Client: Which surface of the target does the binder cover? The target is the transcriptional regulator MraZ, from the Terrabacteria group, and the binder is a 64-residue minibinder.

Target sequence: MYNRVKESGRKWEMKFFGTYYHNLDAKGRLVVPARFREMLKDLKTLYILQGFEGAISIYPPTAYEAELSFLQAQNFKNAEARAYVRTIYASIEELEVDAAGRITLPVRVLRKYDIGSKVIVIGVGDHLEIWDEERYLSYEEKARKNLEGLAAKLQVKDHE

Starting binder: SEAEIRRLRDMIAMVRKSVREAARDLREAIANGESQRTIDGTRQLLAEFREWLADLQARLAAAQ

Here is the predicted structure of the unmutated complex.
């Protein structure tokens, strides 16, 4: 809901953005931030995929299907593409949102990515990411200090 | 490093709490006569937290 009004005049697609500080409880449960709960309220199933930099990606069904289409389009005869696709598929787990708006992260996932009790949830367009707090803050500091360098790489292809 | 040791200690504290709560849930599930499926699921969860705790403790010992 929060982001729907920013793209006035168009057929709306839900967008996730912002940074939220949260804690996991002893069973690995996280209350989805209220802003994201409204966007997810009619959905029962989300999908965990391996993210980059040690983050977990959480996909709603539509974004998940788009990601599967991308994976299915990769050239499986290329060894590196095959390794990537297999790694992502092997990481996929279903995740349910309970009646209280909580998600439970499996212990295997928390252990695999070394996610402690302090977490950060960020919106990254069509999906969410969950990070261990300390790792996110370290990563974000480096990215923020190099923001102009990162942006320059993106704009190079816009002028061809 | 000192930051890694501190982080491991914090995670150990978290997972110890998870082990205690899972162990309590298992005892209560048995005492309440819950289904075998529920009891087995709770036992599996406890085992997973215990394995994670052991892993963290080993990593802390190696880092010291």

Consultant: Two binder helices cover the MraZ loops at L24 to K27 and D114 to S117, a helical patch formed by V107, L110 and R111, and the acidic pair D132 and E134. Every structure and every effect on binding here is computed rather than measured. Each candidate is compared with the incumbent, the best design so far.

Client: What does F49H do in the binder's second helix?

Consultant: It is disfavored by the calculation. F49 rests against target V107, and the more polar histidine may suit that hydrophobic neighbor less. The candidate has no reliable pose, so its contacts are unknown.

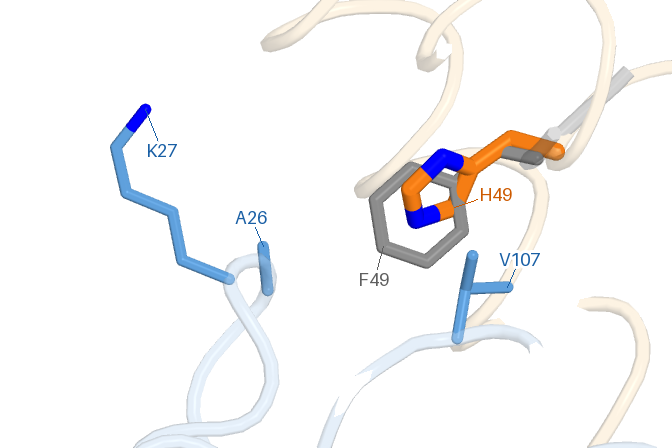
F49H near target A26, K27 and V107, with the old side chain gray, the new one orange and target residues blue. In every panel, a dashed line is a polar contact in that particular model; the text goes by what most predictions agree on, which may be fewer bonds.

Client: And E48W, next door?

Consultant: The calculation disfavors it. E48 also lies against target V107. Tryptophan may be too bulky there, though the model cannot place this candidate with confidence.

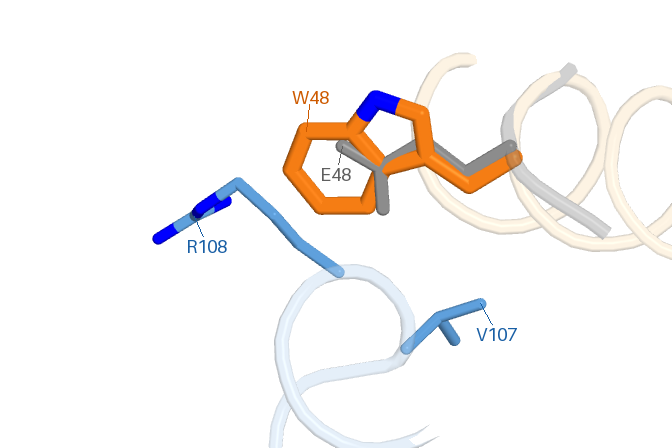
E48W beside target V107 and R108.

Client: How about R7K with E48K?

Consultant: That pair is strongly disfavored. Binder R7, in the first helix, forms salt bridges with target D132 and E134 and a hydrogen bond to the D114 backbone. Lysine offers fewer hydrogen-bond donors, while E48K reverses a charge beside target V107. No clear pose emerges, and the two effects cannot be separated.

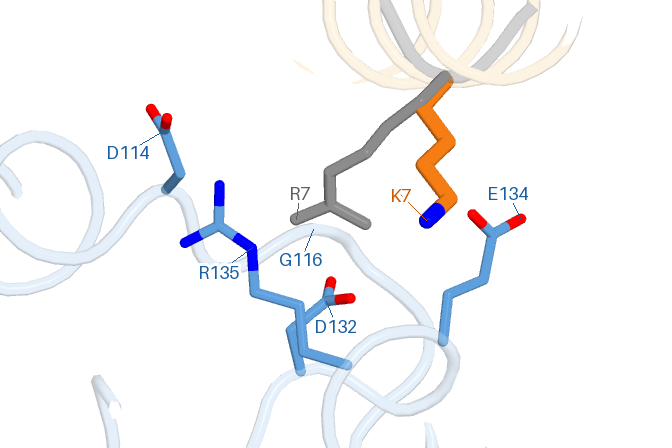
R7K, overlaid on the incumbent's pose, near target D114, D132, E134 and R135.

Client: What about D25Y in the binder's first helix?

Consultant: The calculation strongly disfavors it. Binder D25 pairs with the positive charge of target K27. Neutral tyrosine cannot keep that salt bridge, which may explain why the docking becomes uncertain.

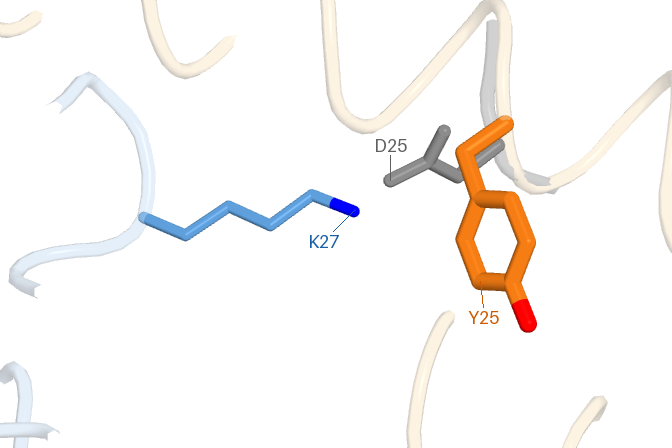
D25Y, overlaid on the incumbent's pose, beside target K27.

Client: Suppose E21D is combined with R59K?

Consultant: This is disfavored by a wide margin. Binder E21 touches target A26, and binder R59 forms a salt bridge with target D114. Both mutations keep the charge but shorten the side chain, so reach may matter, though there is no dependable structure to confirm it.

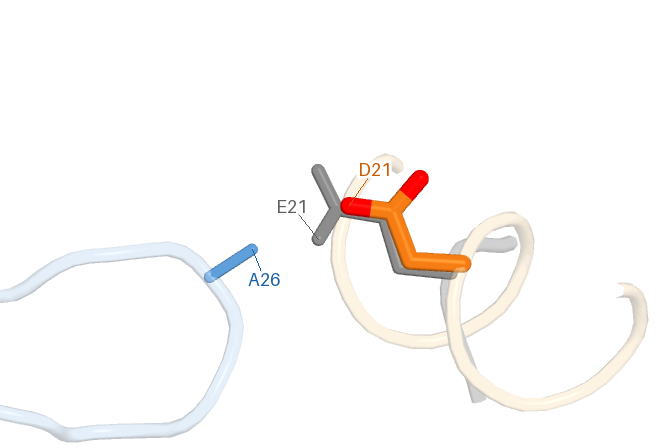
E21D beside target A26.

Client: What happens with S18Y and E21F?

Consultant: They are heavily disfavored. Binder S18 makes a hydrogen bond to the backbone of target A26, the residue that binder E21 also meets. Two aromatic rings could crowd this loop, but their placement is unresolved.

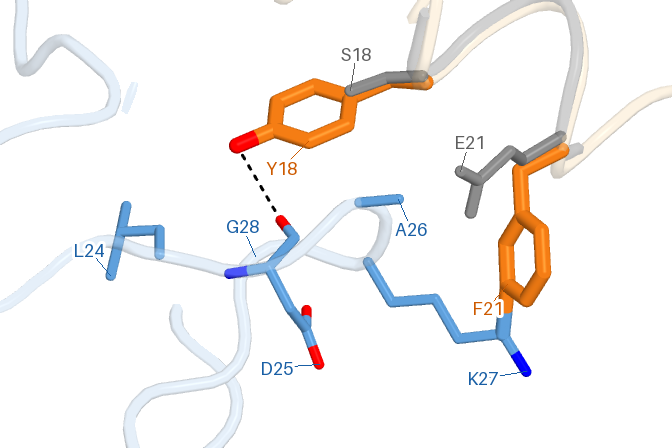
S18Y and E21F along the target stretch from L24 to G28.

Client: And S18A alone?

Consultant: Alanine is disfavored by the calculation. It lacks the hydroxyl that bonds to target A26. The pose is uncertain, but a setback without added bulk suggests that the hydrogen bond is useful.

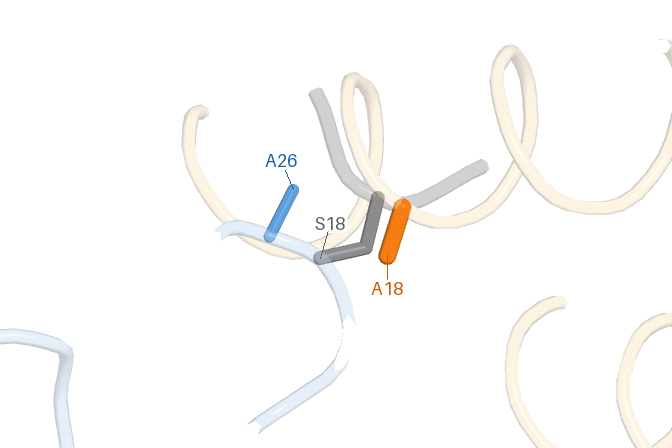
S18A next to target A26.

Client: How does R7W with D55Y fare?

Consultant: The calculation disfavors the combination. Tryptophan cannot reproduce R7's salt bridges to the target's acidic pair, while binder D55 only grazes target R111 to begin with. Lost charge pairing is a plausible cause, although neither ring can be located reliably.

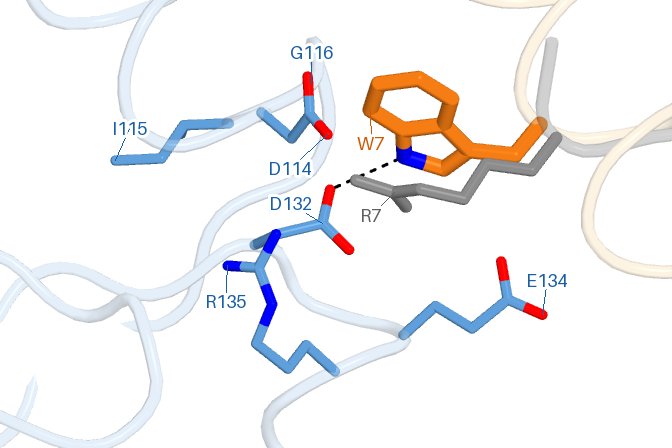
R7W near target D114, D132, E134 and R135.

Client: What about F49A?

Consultant: It is disfavored. Alanine removes the ring that meets target V107, and the binding mode is left unsettled. Together with F49H, this suggests a need for a large hydrophobic side chain.

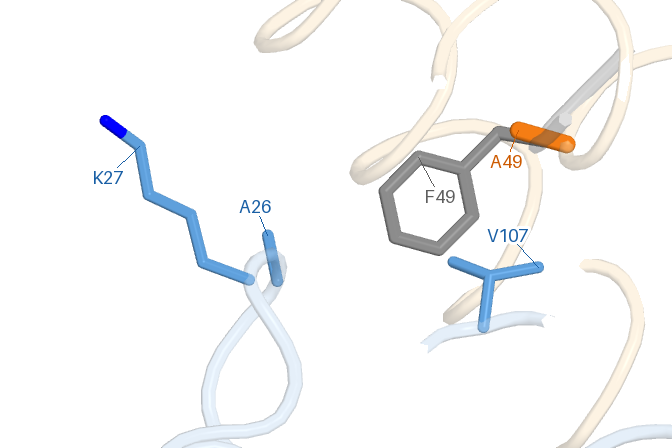
F49A near target A26, K27 and V107.

Client: And R7K paired with R59E?

Consultant: That candidate is disfavored by the calculation. Besides altering R7's polar contacts, it puts a negative charge where R59 pairs with target D114. Repulsion is a reasonable guess, with no trustworthy pose to support it.

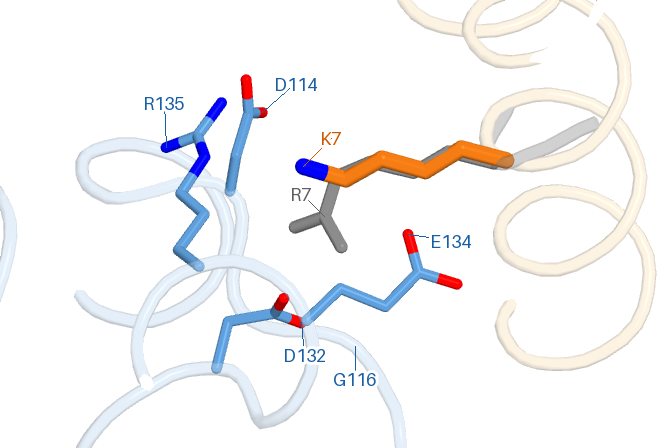
R7K, superimposed on the incumbent's pose, with target D114, D132, E134 and R135.

Client: What comes of R6N with D55Y?

Consultant: The calculation strongly disfavors them, so the starting design remains the incumbent. Asparagine gives up the charge that links binder R6 to target E134, and tyrosine adds bulk near target R111. Either could contribute, and the new contacts are undetermined.

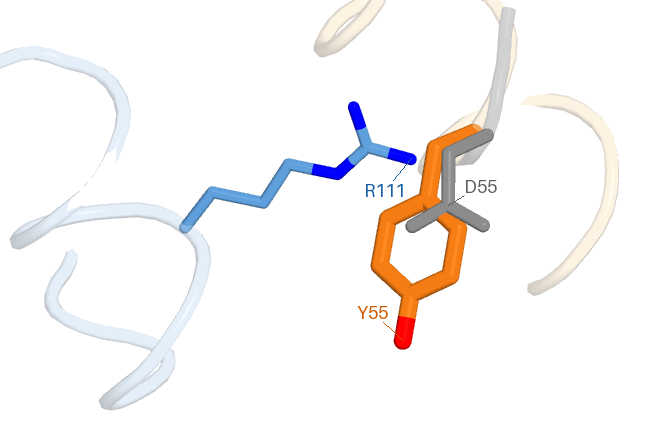
D55Y beside target R111.

Client: How about M14F and K17G, both in the first helix?

Consultant: They are strongly favored by the calculation, and this candidate becomes the incumbent. F14 keeps methionine's contacts with target G116 and S117 and also reaches L24. Binder K17 only brushes target A26, and G17 has no lasting contact. Nearby, binder S18 gains packing against target A26, and binder E21 against target K27. The ring may bridge the two loops while glycine lets the helix settle closer, but neither mutation is tested alone.

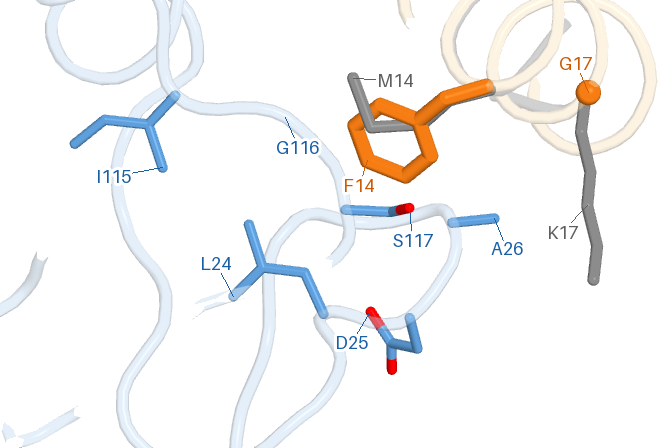
M14F and K17G with target L24, A26, G116 and S117.

Client: On that background, what do R7K and A22S do?

Consultant: The calculation favors them, and both carry forward. K7 keeps the salt bridge to target D132, losing arginine's hydrogen bond to D114 but also its closeness to the positive R135. Binder position 22 makes no steady target contact before or after. Reduced repulsion may help, yet R7K also appears in two disfavored pairs, so its partner mutation or the new background may matter.

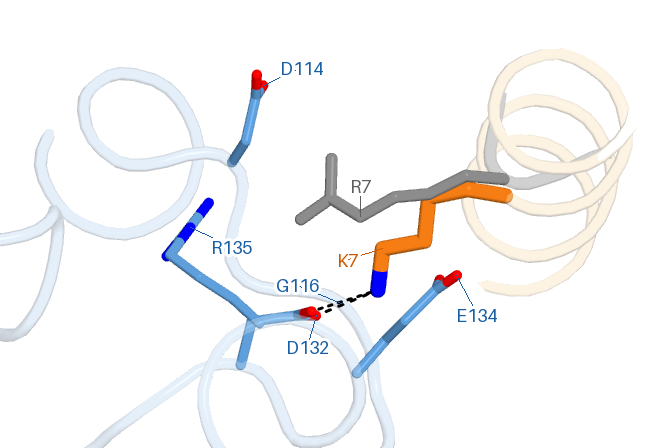
R7K among target D114, D132, E134 and R135.

Client: What about E21L with F49N?

Consultant: This pair is strongly disfavored. L21 touches target K27 as well as A26, and binder L45 picks up target V107. However, N49 scarcely reaches V107, whereas F49 in the incumbent lies against both V107 and K27. Losing the ring is a likely cost, given the single mutations there, though E21L may share the blame.

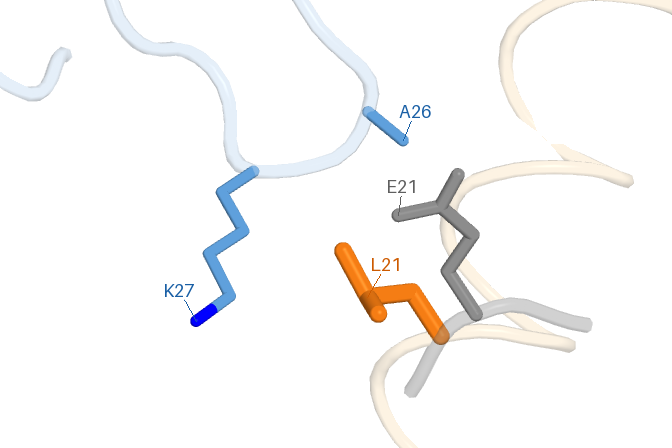
E21L beside target A26 and K27.

Client: And M11L, in the first helix?

Consultant: Leucine is favored by the calculation and joins the incumbent. M11 contacts target D114 and G116, while L11 retains only D114, so the contacts do not explain the gain. Perhaps the less flexible leucine costs less to hold in place.

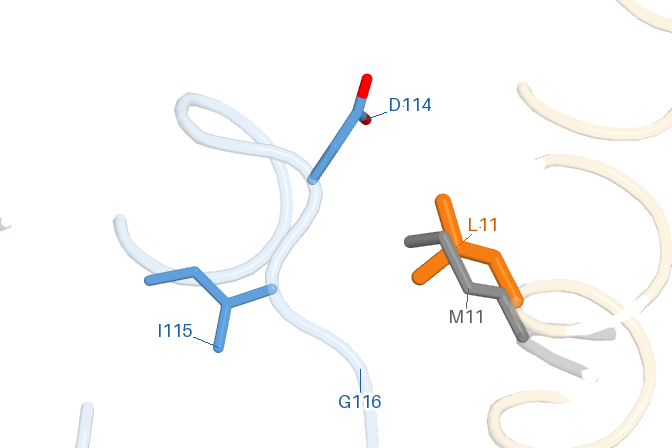
M11L near target D114, I115 and G116.

Client: How does F49M compare?

Consultant: The calculation disfavors it. M49 still meets target V107 but loses K27. Hydrophobicity alone seems insufficient, and a broad ring may better span the valine and the lysine's hydrocarbon stem.

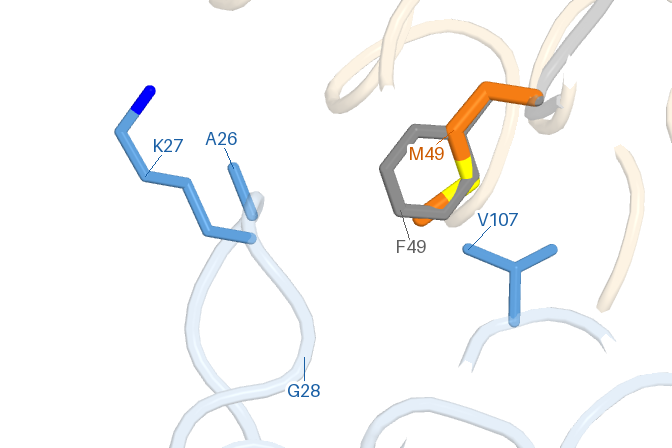
F49M with target A26, K27, G28 and V107.

Client: What about F14V with W52H?

Consultant: Together they are strongly disfavored. Binder F14 covers target L24, G116 and S117, while binder W52 leans on target L110 and R111. Shrinking both probably removes packing from each helix, but no convincing pose is found and neither mutation is isolated.

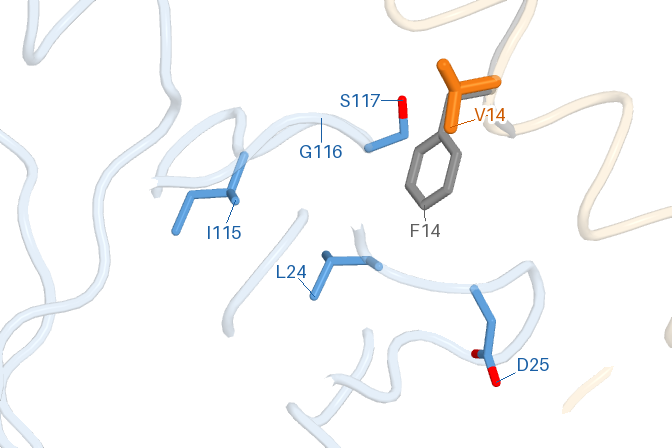
F14V, overlaid on the incumbent's pose, near target L24, G116 and S117.

Client: Which design comes out best overall?

Consultant: The one carrying R7K, M11L, M14F, K17G and A22S. The calculation strongly favors it over the start, and its interface is predicted with confidence.

Final binder: SEAEIRKLRDLIAFVRGSVRESARDLREAIANGESQRTIDGTRQLLAEFREWLADLQARLAAAQ

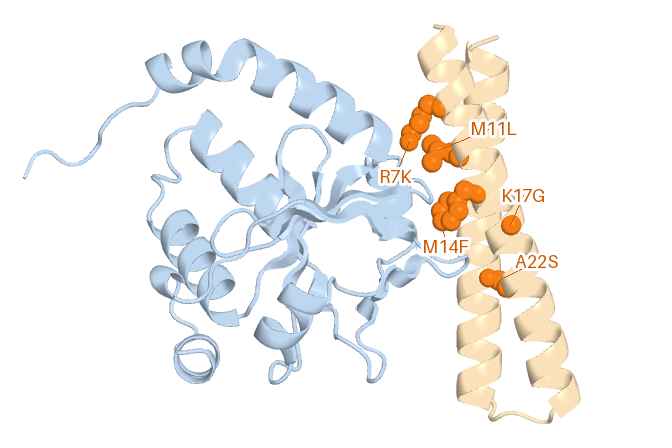
The final complex, with the target pale blue, the binder pale orange and side chains that differ from the start as orange spheres.

Client: So what does this target want from a binder?

Consultant: The predictions favor aromatic packing from both helices: binder F14 against target L24, G116 and S117, F49 against K27 and V107, and W52 against L110 and R111. They also favor leucine at binder position 11 and a small hydrogen-bond donor, serine, at 18 for the target's A26 backbone. The preferred design keeps three salt bridges, from binder K7, D25 and R59 to target D132, K27 and D114 respectively, with further packing from binder E21, E48 and D55.

The evidence is clearest at binder positions 11, 18, 25, 48 and 49, where single mutations isolate the effect. For predicted binding, avoid trading F49 for smaller or more polar residues, removing the S18 hydroxyl, or putting bulky aromatics in place of D25 or E48. Paired mutations also caution, less firmly, against shrinking F14 and W52 or changing E21 and R59.